Biochemist: The target is a mu/sigma subunit domain from an AP complex, one of the adaptors that sort cargo into vesicles.

Target sequence: MIYCIIGFNTNGENRFYRTYSEIDIEEVKSHFNNKSVSIRYLKNYNAVFHRYANMVIAVCVDKEENLLLVGTIINRLMQTFDLLISNICELNFVYALDRIYEVIDRFIMDGKIIEMEPIKLANALNNE

The binder is an 81-residue minibinder with this starting sequence: MKKEFIKLDVEIVEEFLEKLYKKPKSKSVAKQVKKLIKLAKKIKKVVSKNGDDASFKKLYKILQKILKKAKKLQKEIKKAN

Computed backbone of the complex, before any changes:
Amino acid sequence: MIYCIIGFNTNGENRFYRTYSEIDIEEVKSHFNNKSVSIRYLKNYNAVFHRYANMVIAVCVDKEENLLLVGTIINRLMQTFDLLISNICELNFVYALDRIYEVIDRFIMDGKIIEMEPIKLANALNNE
Amino acid sequence: MKKEFIKLDVEIVEEFLEKLYKKPKSKSVAKQVKKLIKLAKKIKKVVSKNGDDASFKKLYKILQKILKKAKKLQKEIKKAN
């Protein structure tokens, strides 16, 4: 189960988030170590962090979840954002926040990962 | 796919393999190593299709090392179980 997804900048400012279980998102962010990819085994959850430029995506999951799959899903999310927004940078995330939440809600439902194709999803959202 | 996303996939695989080496050699770890090898092979195929770009050549070499290490770990788990 996915507990949350958080988008924040390298200064720690939140840009988007979804919670699917009770979790302290500021506590989660404190585990970011400024690596481009980081896997953390923590007491109550596991986390995967991806940094791309000055933006960070964190996904927190239960201890049973496949972290390799989580890492690839974050990358698929980023690919979908890049297709929809043209350039993935902090400024473009701010201007396209409604699109970002639409993408997230199509990848993750009730803390469950839904199979997705970045190109197919981007095309579907552009045709609405 | 942009080179940056391919680099991130390589980094995910590399970081995950490093973590798997630190875990006890169990059937659960063996399943994860198998999935890692499958993904690393897919990324390697994508990288090889992008020609002679110097950064793609570097990624290809990293993936070869990852696959060698992952296959070694797979053998060690079989010996332990």

Where does it sit?

Structural biologist: Its first helix lies across target strands bearing Val37, Ile39, Tyr41, His50 and Tyr52, and along a target helix running from Leu67 past Asn75 to Asp82. Its second helix approaches the target's Leu68. All structures and binding effects here are model predictions, so experiments might show something different.

Biochemist: The first step changes the binder with Glu4Leu and Asp9Val. What do the original residues touch?

Structural biologist: Glu4 rests against the target's Tyr52, while Asp9 hydrogen-bonds to its Asn75 and forms a salt bridge with Arg76. Predicted affinity falls sharply, and the variant has no reliable placement. Valine cannot make either polar bond, a possible cause, though Glu4Leu may contribute.

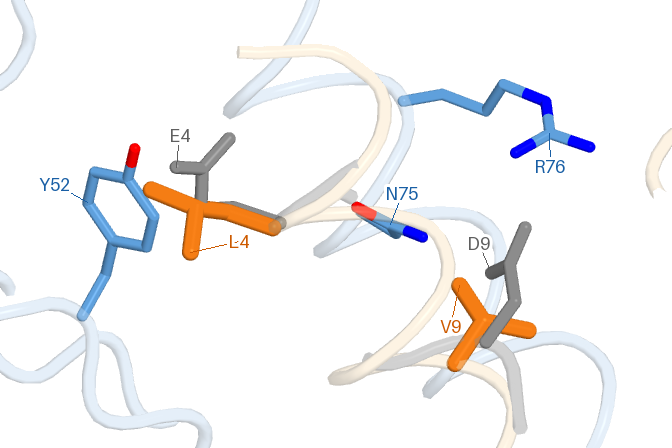
Glu4Leu and Asp9Val overlaid on the earlier pose near target Tyr52, Asn75 and Arg76, with old side chains gray, new ones orange and target residues blue. Here and below, any dashes link polar atoms that lie close in one sampled model; only those that persist from model to model count as bonds in the text.

Biochemist: What about Lys2Ala, Phe5Glu and Lys23Leu?

Structural biologist: Lys2 pairs with the target's Asp82, and Lys23 leans on its Tyr41. Phe5 lies against target Asn75, Met78, Gln79 and Asp82, with a backbone hydrogen bond to Asn75. The predicted loss is large, and the binding mode becomes uncertain. Removing a positive charge and adding a negative one beside Asp82 could cause repulsion.

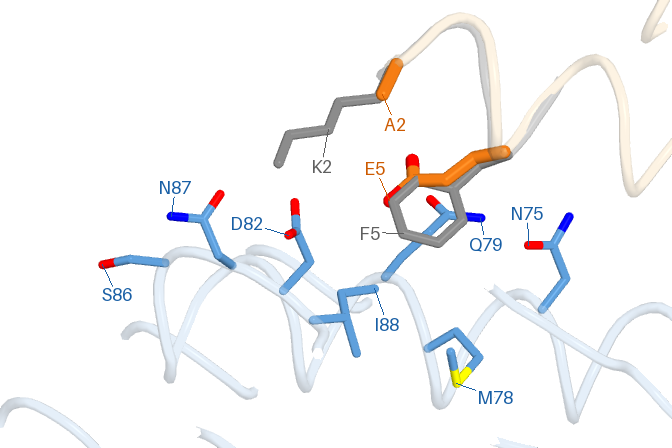
Phe5Glu and Lys2Ala overlaid on the earlier pose near target Met78, Gln79 and Asp82.

Biochemist: And Met1Gln, Lys23Val and Lys35Leu?

Structural biologist: Met1 touches the target's Gln79, Lys23 its Tyr41, and the binder's Lys35 only grazes target Asn66 and Leu68. This is expected to be a weaker binder. Without a dependable pose, the contacts cannot say why. The starting sequence remains the working design.

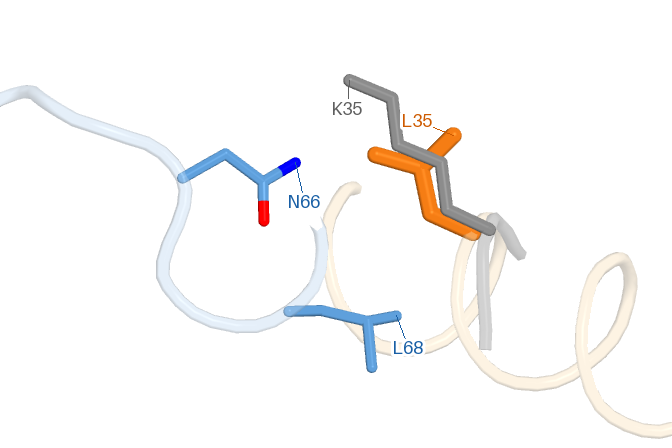
Binder Lys35Leu beside target Asn66 and Leu68.

Biochemist: Next come Phe16Leu and Lys35Asp.

Structural biologist: Phe16 sits on a hydrophobic patch formed by target Ile39, Leu67 and Leu68, with the binder's Lys35 at its fringe. Predicted affinity rises, and both changes enter the working design. Leu16 keeps Ile39 and Leu68, while Asp35 still only brushes Asn66 and Leu68. Leucine may fit more comfortably, or the charge reversal may help, but the contacts do not settle it.

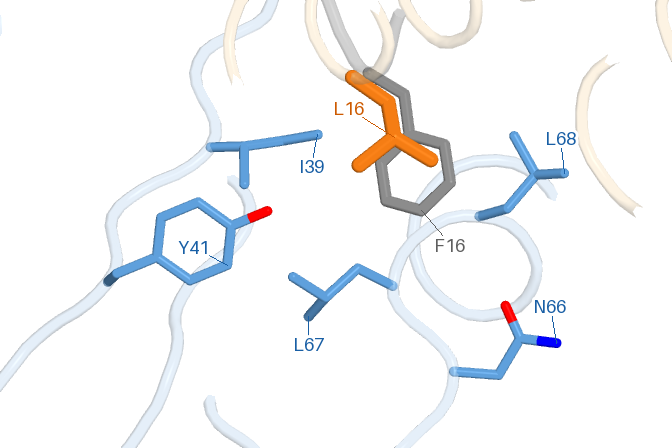
Phe16Leu beside target Ile39, Leu67 and Leu68.

Biochemist: How do Phe5Trp, Asp9Ala and Glu11Tyr fare on that background?

Structural biologist: Phe5 and Asp9 both engage the target's Asn75, while Glu11 hydrogen-bonds to its Ser36 and lies against Val37. The combination is computed to be strongly unfavorable, and no clear pose emerges. It removes polar partners and adds bulk, either of which might disrupt the fit.

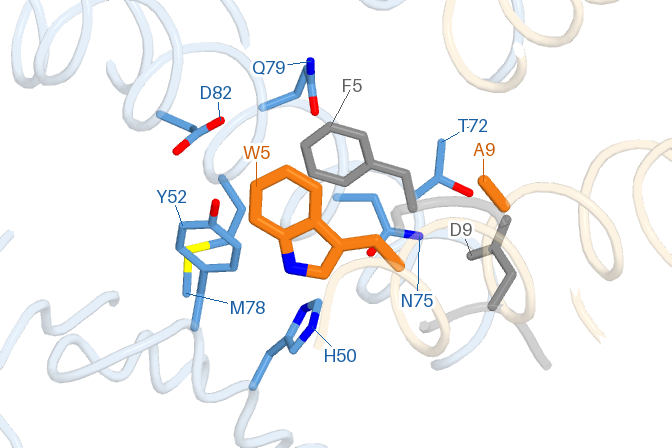
Phe5Trp and Asp9Ala near target Tyr52, Asn75, Met78 and Gln79.

Biochemist: Suppose Glu11Tyr is paired with Leu39Ile.

Structural biologist: Glu11 has its Ser36 and Val37 contacts, and the binder's Leu39, on the second helix, meets target Leu68. There is a large predicted loss. Tyr11 keeps Val37 but loses the Ser36 bond, while Ile39 still reaches Leu68. A ring may suit this polar edge poorly, although the isoleucine could share responsibility.

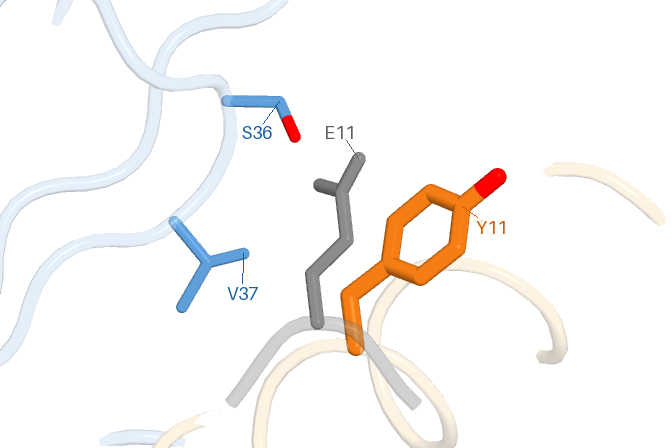
Glu11Tyr beside target Ser36 and Val37.

Biochemist: What happens with Phe5His and Glu11Asp?

Structural biologist: Phe5 covers the target helix from Asn75 to Asp82, and Glu11 reaches Ser36. Predicted affinity is essentially unchanged, so neither is kept. His5 hydrogen-bonds to Asn75 and Asp82, and both it and the binder's Leu8 settle against target Tyr52. The shorter Asp11 holds Val37 but misses Ser36. Gains and losses may cancel.

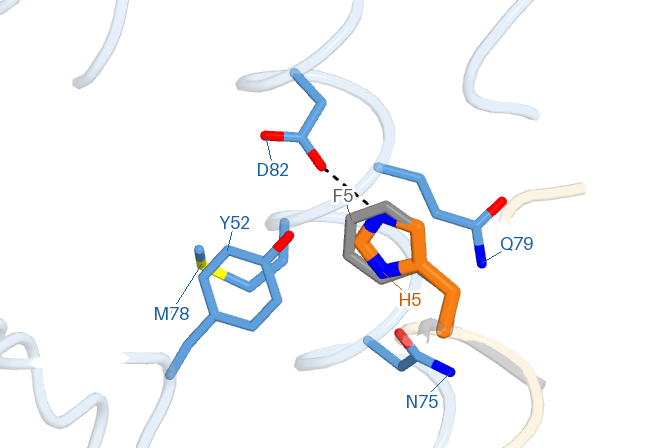
Phe5His among target Tyr52, Asn75, Met78, Gln79 and Asp82.

Biochemist: And Lys2His with Phe5Ala?

Structural biologist: Lys2 supplies the salt bridge to target Asp82, next to the surface that Phe5 covers. The variant is expected to be a much weaker binder. His2 finds no lasting partner, and Ala5 retains only Gln79 and the backbone bond to Asn75. The binder's Met1 also leaves Gln79. Its Glu15 gains a salt bridge to target Lys35, which apparently cannot offset a loosened N-terminal end.

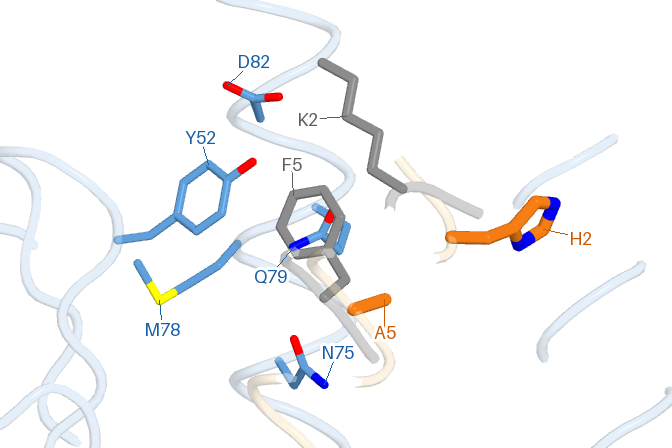
Phe5Ala and Lys2His near target Met78, Gln79 and Asp82.

Biochemist: The next step combines Phe5Trp and Lys19Arg.

Structural biologist: Phe5 occupies the surface around target Met78, and Lys19 stretches over target Ile39 and Tyr41. Predicted affinity drops steeply, leaving no trustworthy pose. Arginine preserves the charge, so an oversized tryptophan is a plausible cause, but it never appears alone.

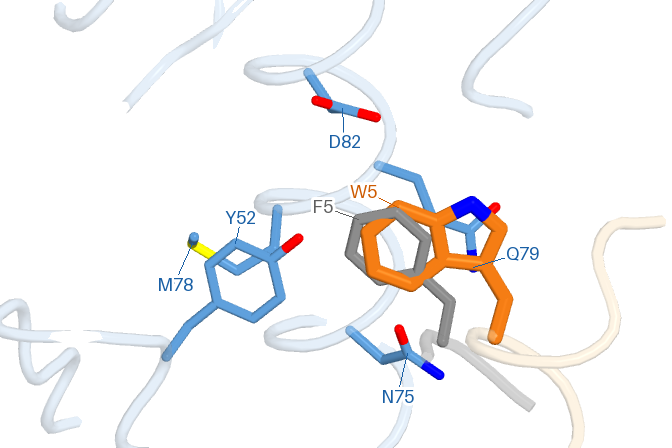
Phe5Trp near target Tyr52, Met78, Gln79 and Asp82.

Biochemist: What of Met1Ser, Asp9Met and Leu39Glu?

Structural biologist: Met1 contacts the target's Gln79, Asp9 its Asn75, and the binder's Leu39 its Leu68. Together the changes are computed to be highly unfavorable, and the binder's position is unresolved. A charge against hydrophobic Leu68 could be costly, as could losing the polar partner for Asn75.

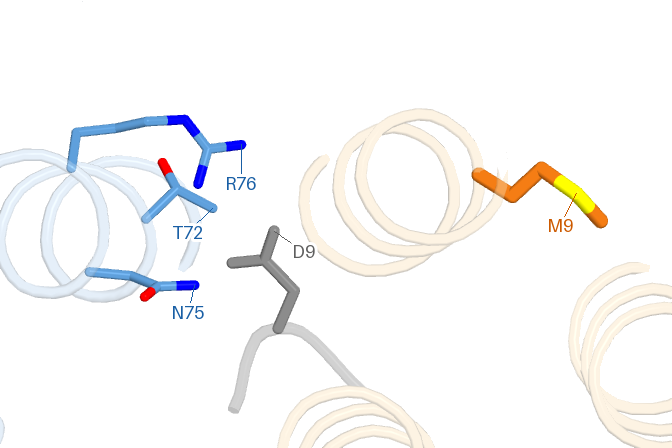
Asp9Met overlaid on the earlier pose near target Thr72, Asn75 and Arg76.

Biochemist: And Asp9Tyr by itself?

Structural biologist: Asp9 accepts a hydrogen bond from the target's Asn75. This single change brings a large predicted loss, with no convincing placement. The polar surface here probably accommodates a bulky aromatic ring poorly.

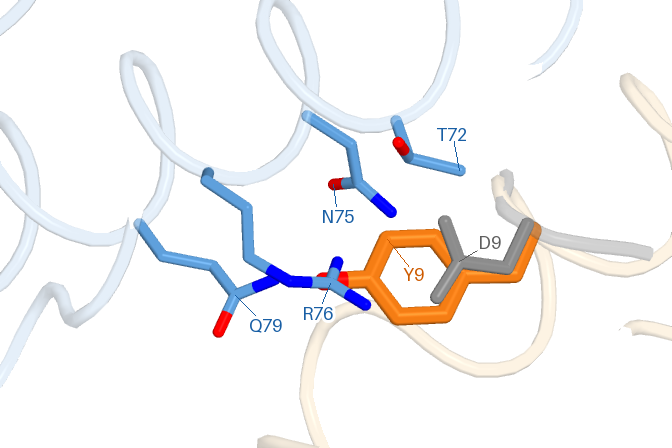
Asp9Tyr overlaid on the earlier pose near target Thr72, Asn75, Arg76 and Gln79.

Biochemist: How about Met1Thr, Phe5Thr and Leu8Gln?

Structural biologist: Met1 and Phe5 share the target's Gln79, and Leu8 skims its Ser36, Val37, Tyr52 and Asn75. Predicted affinity falls a long way, and the pose is again uncertain. All three replacements are more polar, so the helix may lose too much hydrophobic surface.

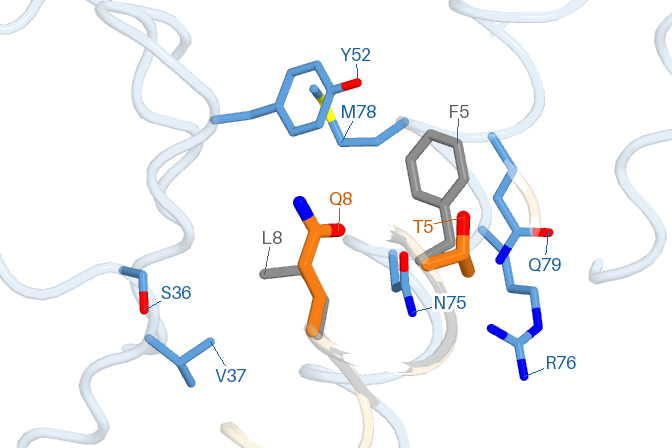
Phe5Thr and Leu8Gln overlaid on the earlier pose near target Val37, Tyr52, Asn75 and Met78.

Biochemist: What does Phe5His do alone?

Structural biologist: It replaces the ring lying on target Asn75, Met78, Gln79 and Asp82. The result is expected to be a weaker binder, so Phe5 stays. His5 hydrogen-bonds to Asn75 and Asp82, but the binder's Lys2 no longer packs against Asp82. The Tyr52 contacts seen with Glu11Asp are also absent, which may explain the difference.

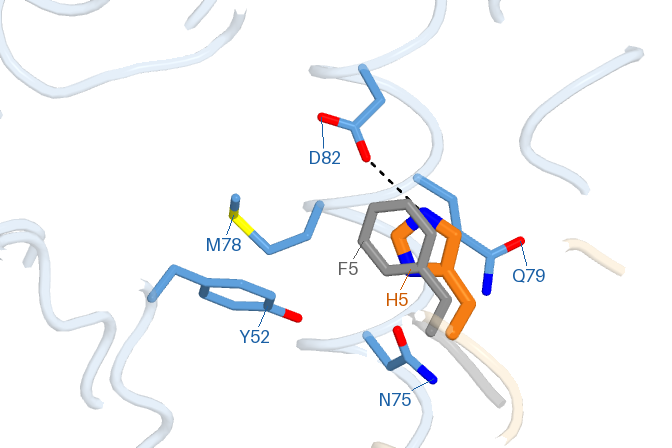
Phe5His beside target Tyr52, Asn75, Met78 and Asp82.

Biochemist: Then Ile12Phe.

Structural biologist: Ile12 sits mid-interface, touching target Val37, His50 and Gly71. The change is computed to be favorable and joins the working design. Phe12 keeps those partners and also reaches target Ile39, Val48 and Leu68. Glycine has no side chain, so the ring probably fills a hollow between strands and helix that isoleucine left partly empty. Nearby, Leu8 gains packing on Ser36 and Asp9 on Asn75, while Lys2 loses it on Asp82 and Phe5 on Asn75. Glu15 gives up a hydrogen bond to the backbone of target Ile39.

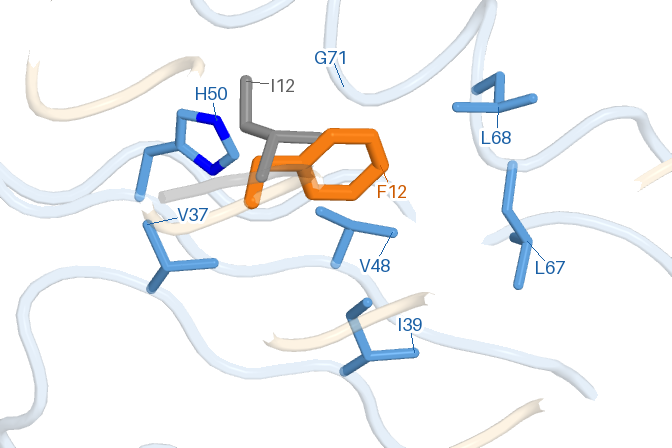
Ile12Phe among target Val37, Ile39, Val48, His50, Leu68 and Gly71.

Biochemist: What about Leu16Ile?

Structural biologist: Leu16 nestles against target Ile39 and Leu68. Predicted affinity falls, and leucine is retained. Ile16 keeps both partners and adds Leu67, so the contacts do not explain the result. Branching close to the backbone may suit the helix less well.

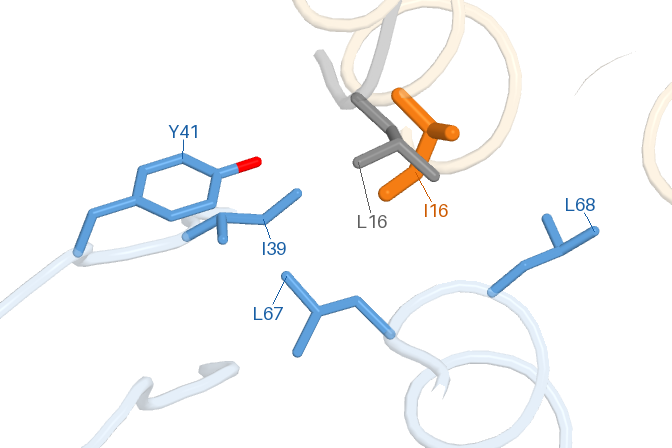
Leu16Ile near target Ile39, Tyr41, Leu67 and Leu68.

Biochemist: Now Phe5His, Asp9Gln and Lys23Leu together.

Structural biologist: Phe5 at this point touches target Tyr52, Met78, Gln79 and Asp82, Asp9 bonds to Asn75, and Lys23 rests on Tyr41. There is a predicted gain, and all three are carried forward. His5 preserves that packing and the backbone bond to Asn75, adding a hydrogen bond to Asp82. Gln9 lies against Asn75 without the hydrogen bond, and Leu23 offers Tyr41 a hydrophobic partner. The binder's Glu15 also gains target Val37, while its Gln32 meets Asn66 and bonds to the backbone of Leu67. No single change can take the credit, especially as histidine alone was unfavorable before Phe12 arrived.

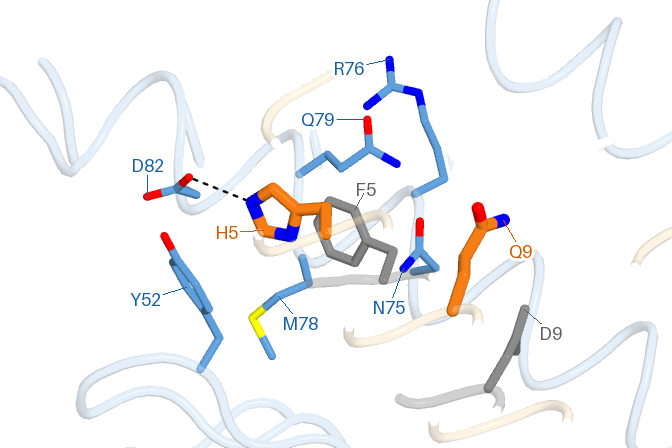
Phe5His and Asp9Gln near target Tyr52, Asn75, Gln79 and Asp82.

Biochemist: And Glu11Leu?

Structural biologist: Glu11 still bonds to target Ser36 and touches Val37. The change is computed to be unfavorable and is dropped. Leu11 keeps only Val37, Phe12 loses His50, and Gln32 loses both its contacts. Since Asp11 also missed Ser36 without a net predicted loss, an acidic side chain may matter more than that particular bond.

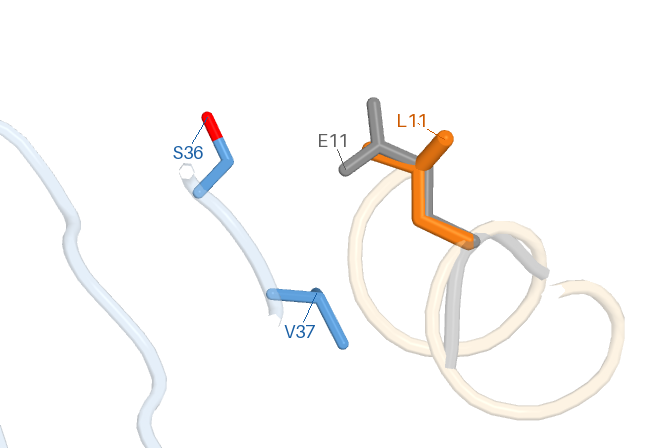
Glu11Leu beside target Ser36 and Val37.

Biochemist: Which design is best overall?

Structural biologist: The one carrying Phe5His, Asp9Gln, Ile12Phe, Phe16Leu, Lys23Leu and Lys35Asp. It is expected to be a much stronger binder than the start, and its modelled interface is well defined.

Its sequence is: MKKEHIKLQVEFVEELLEKLYKLPKSKSVAKQVKDLIKLAKKIKKVVSKNGDDASFKKLYKILQKILKKAKKLQKEIKKAN

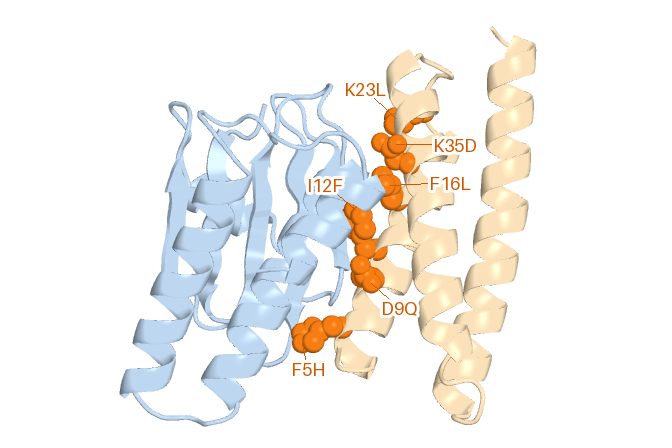
The final complex, with the target pale blue, the binder pale orange and the changed side chains as orange spheres.

Biochemist: So what does this target want from a binder?

Structural biologist: The predictions favor a hydrophobic center, with phenylalanine at binder position 12 filling the hollow by target Val48 and Gly71, and leucine at 16 over Ile39, Leu67 and Leu68. Around it they favor a modest ring at 5, either phenylalanine or, in the right context, histidine, with Lys2 nearby to pair with target Asp82. Position 9 appears to suit aspartate or glutamine beside Asn75, and position 11 an acid near Ser36.

Lys19 and Leu23 cover the target's Tyr41. On the second helix, Leu36 and Leu39 meet target Leu68, Asp35 bonds to Asn66, and Lys38 and Lys42 reach Glu117 and Asn123, though none of these was probed alone.

The predictions argue against tyrosine at 9, leucine at 11 and isoleucine at 16. Less certainly, because other changes came with them, they disfavor small, acidic or oversized residues at 5, nonpolar ones at 9, tyrosine at 11 and a charge at binder position 39.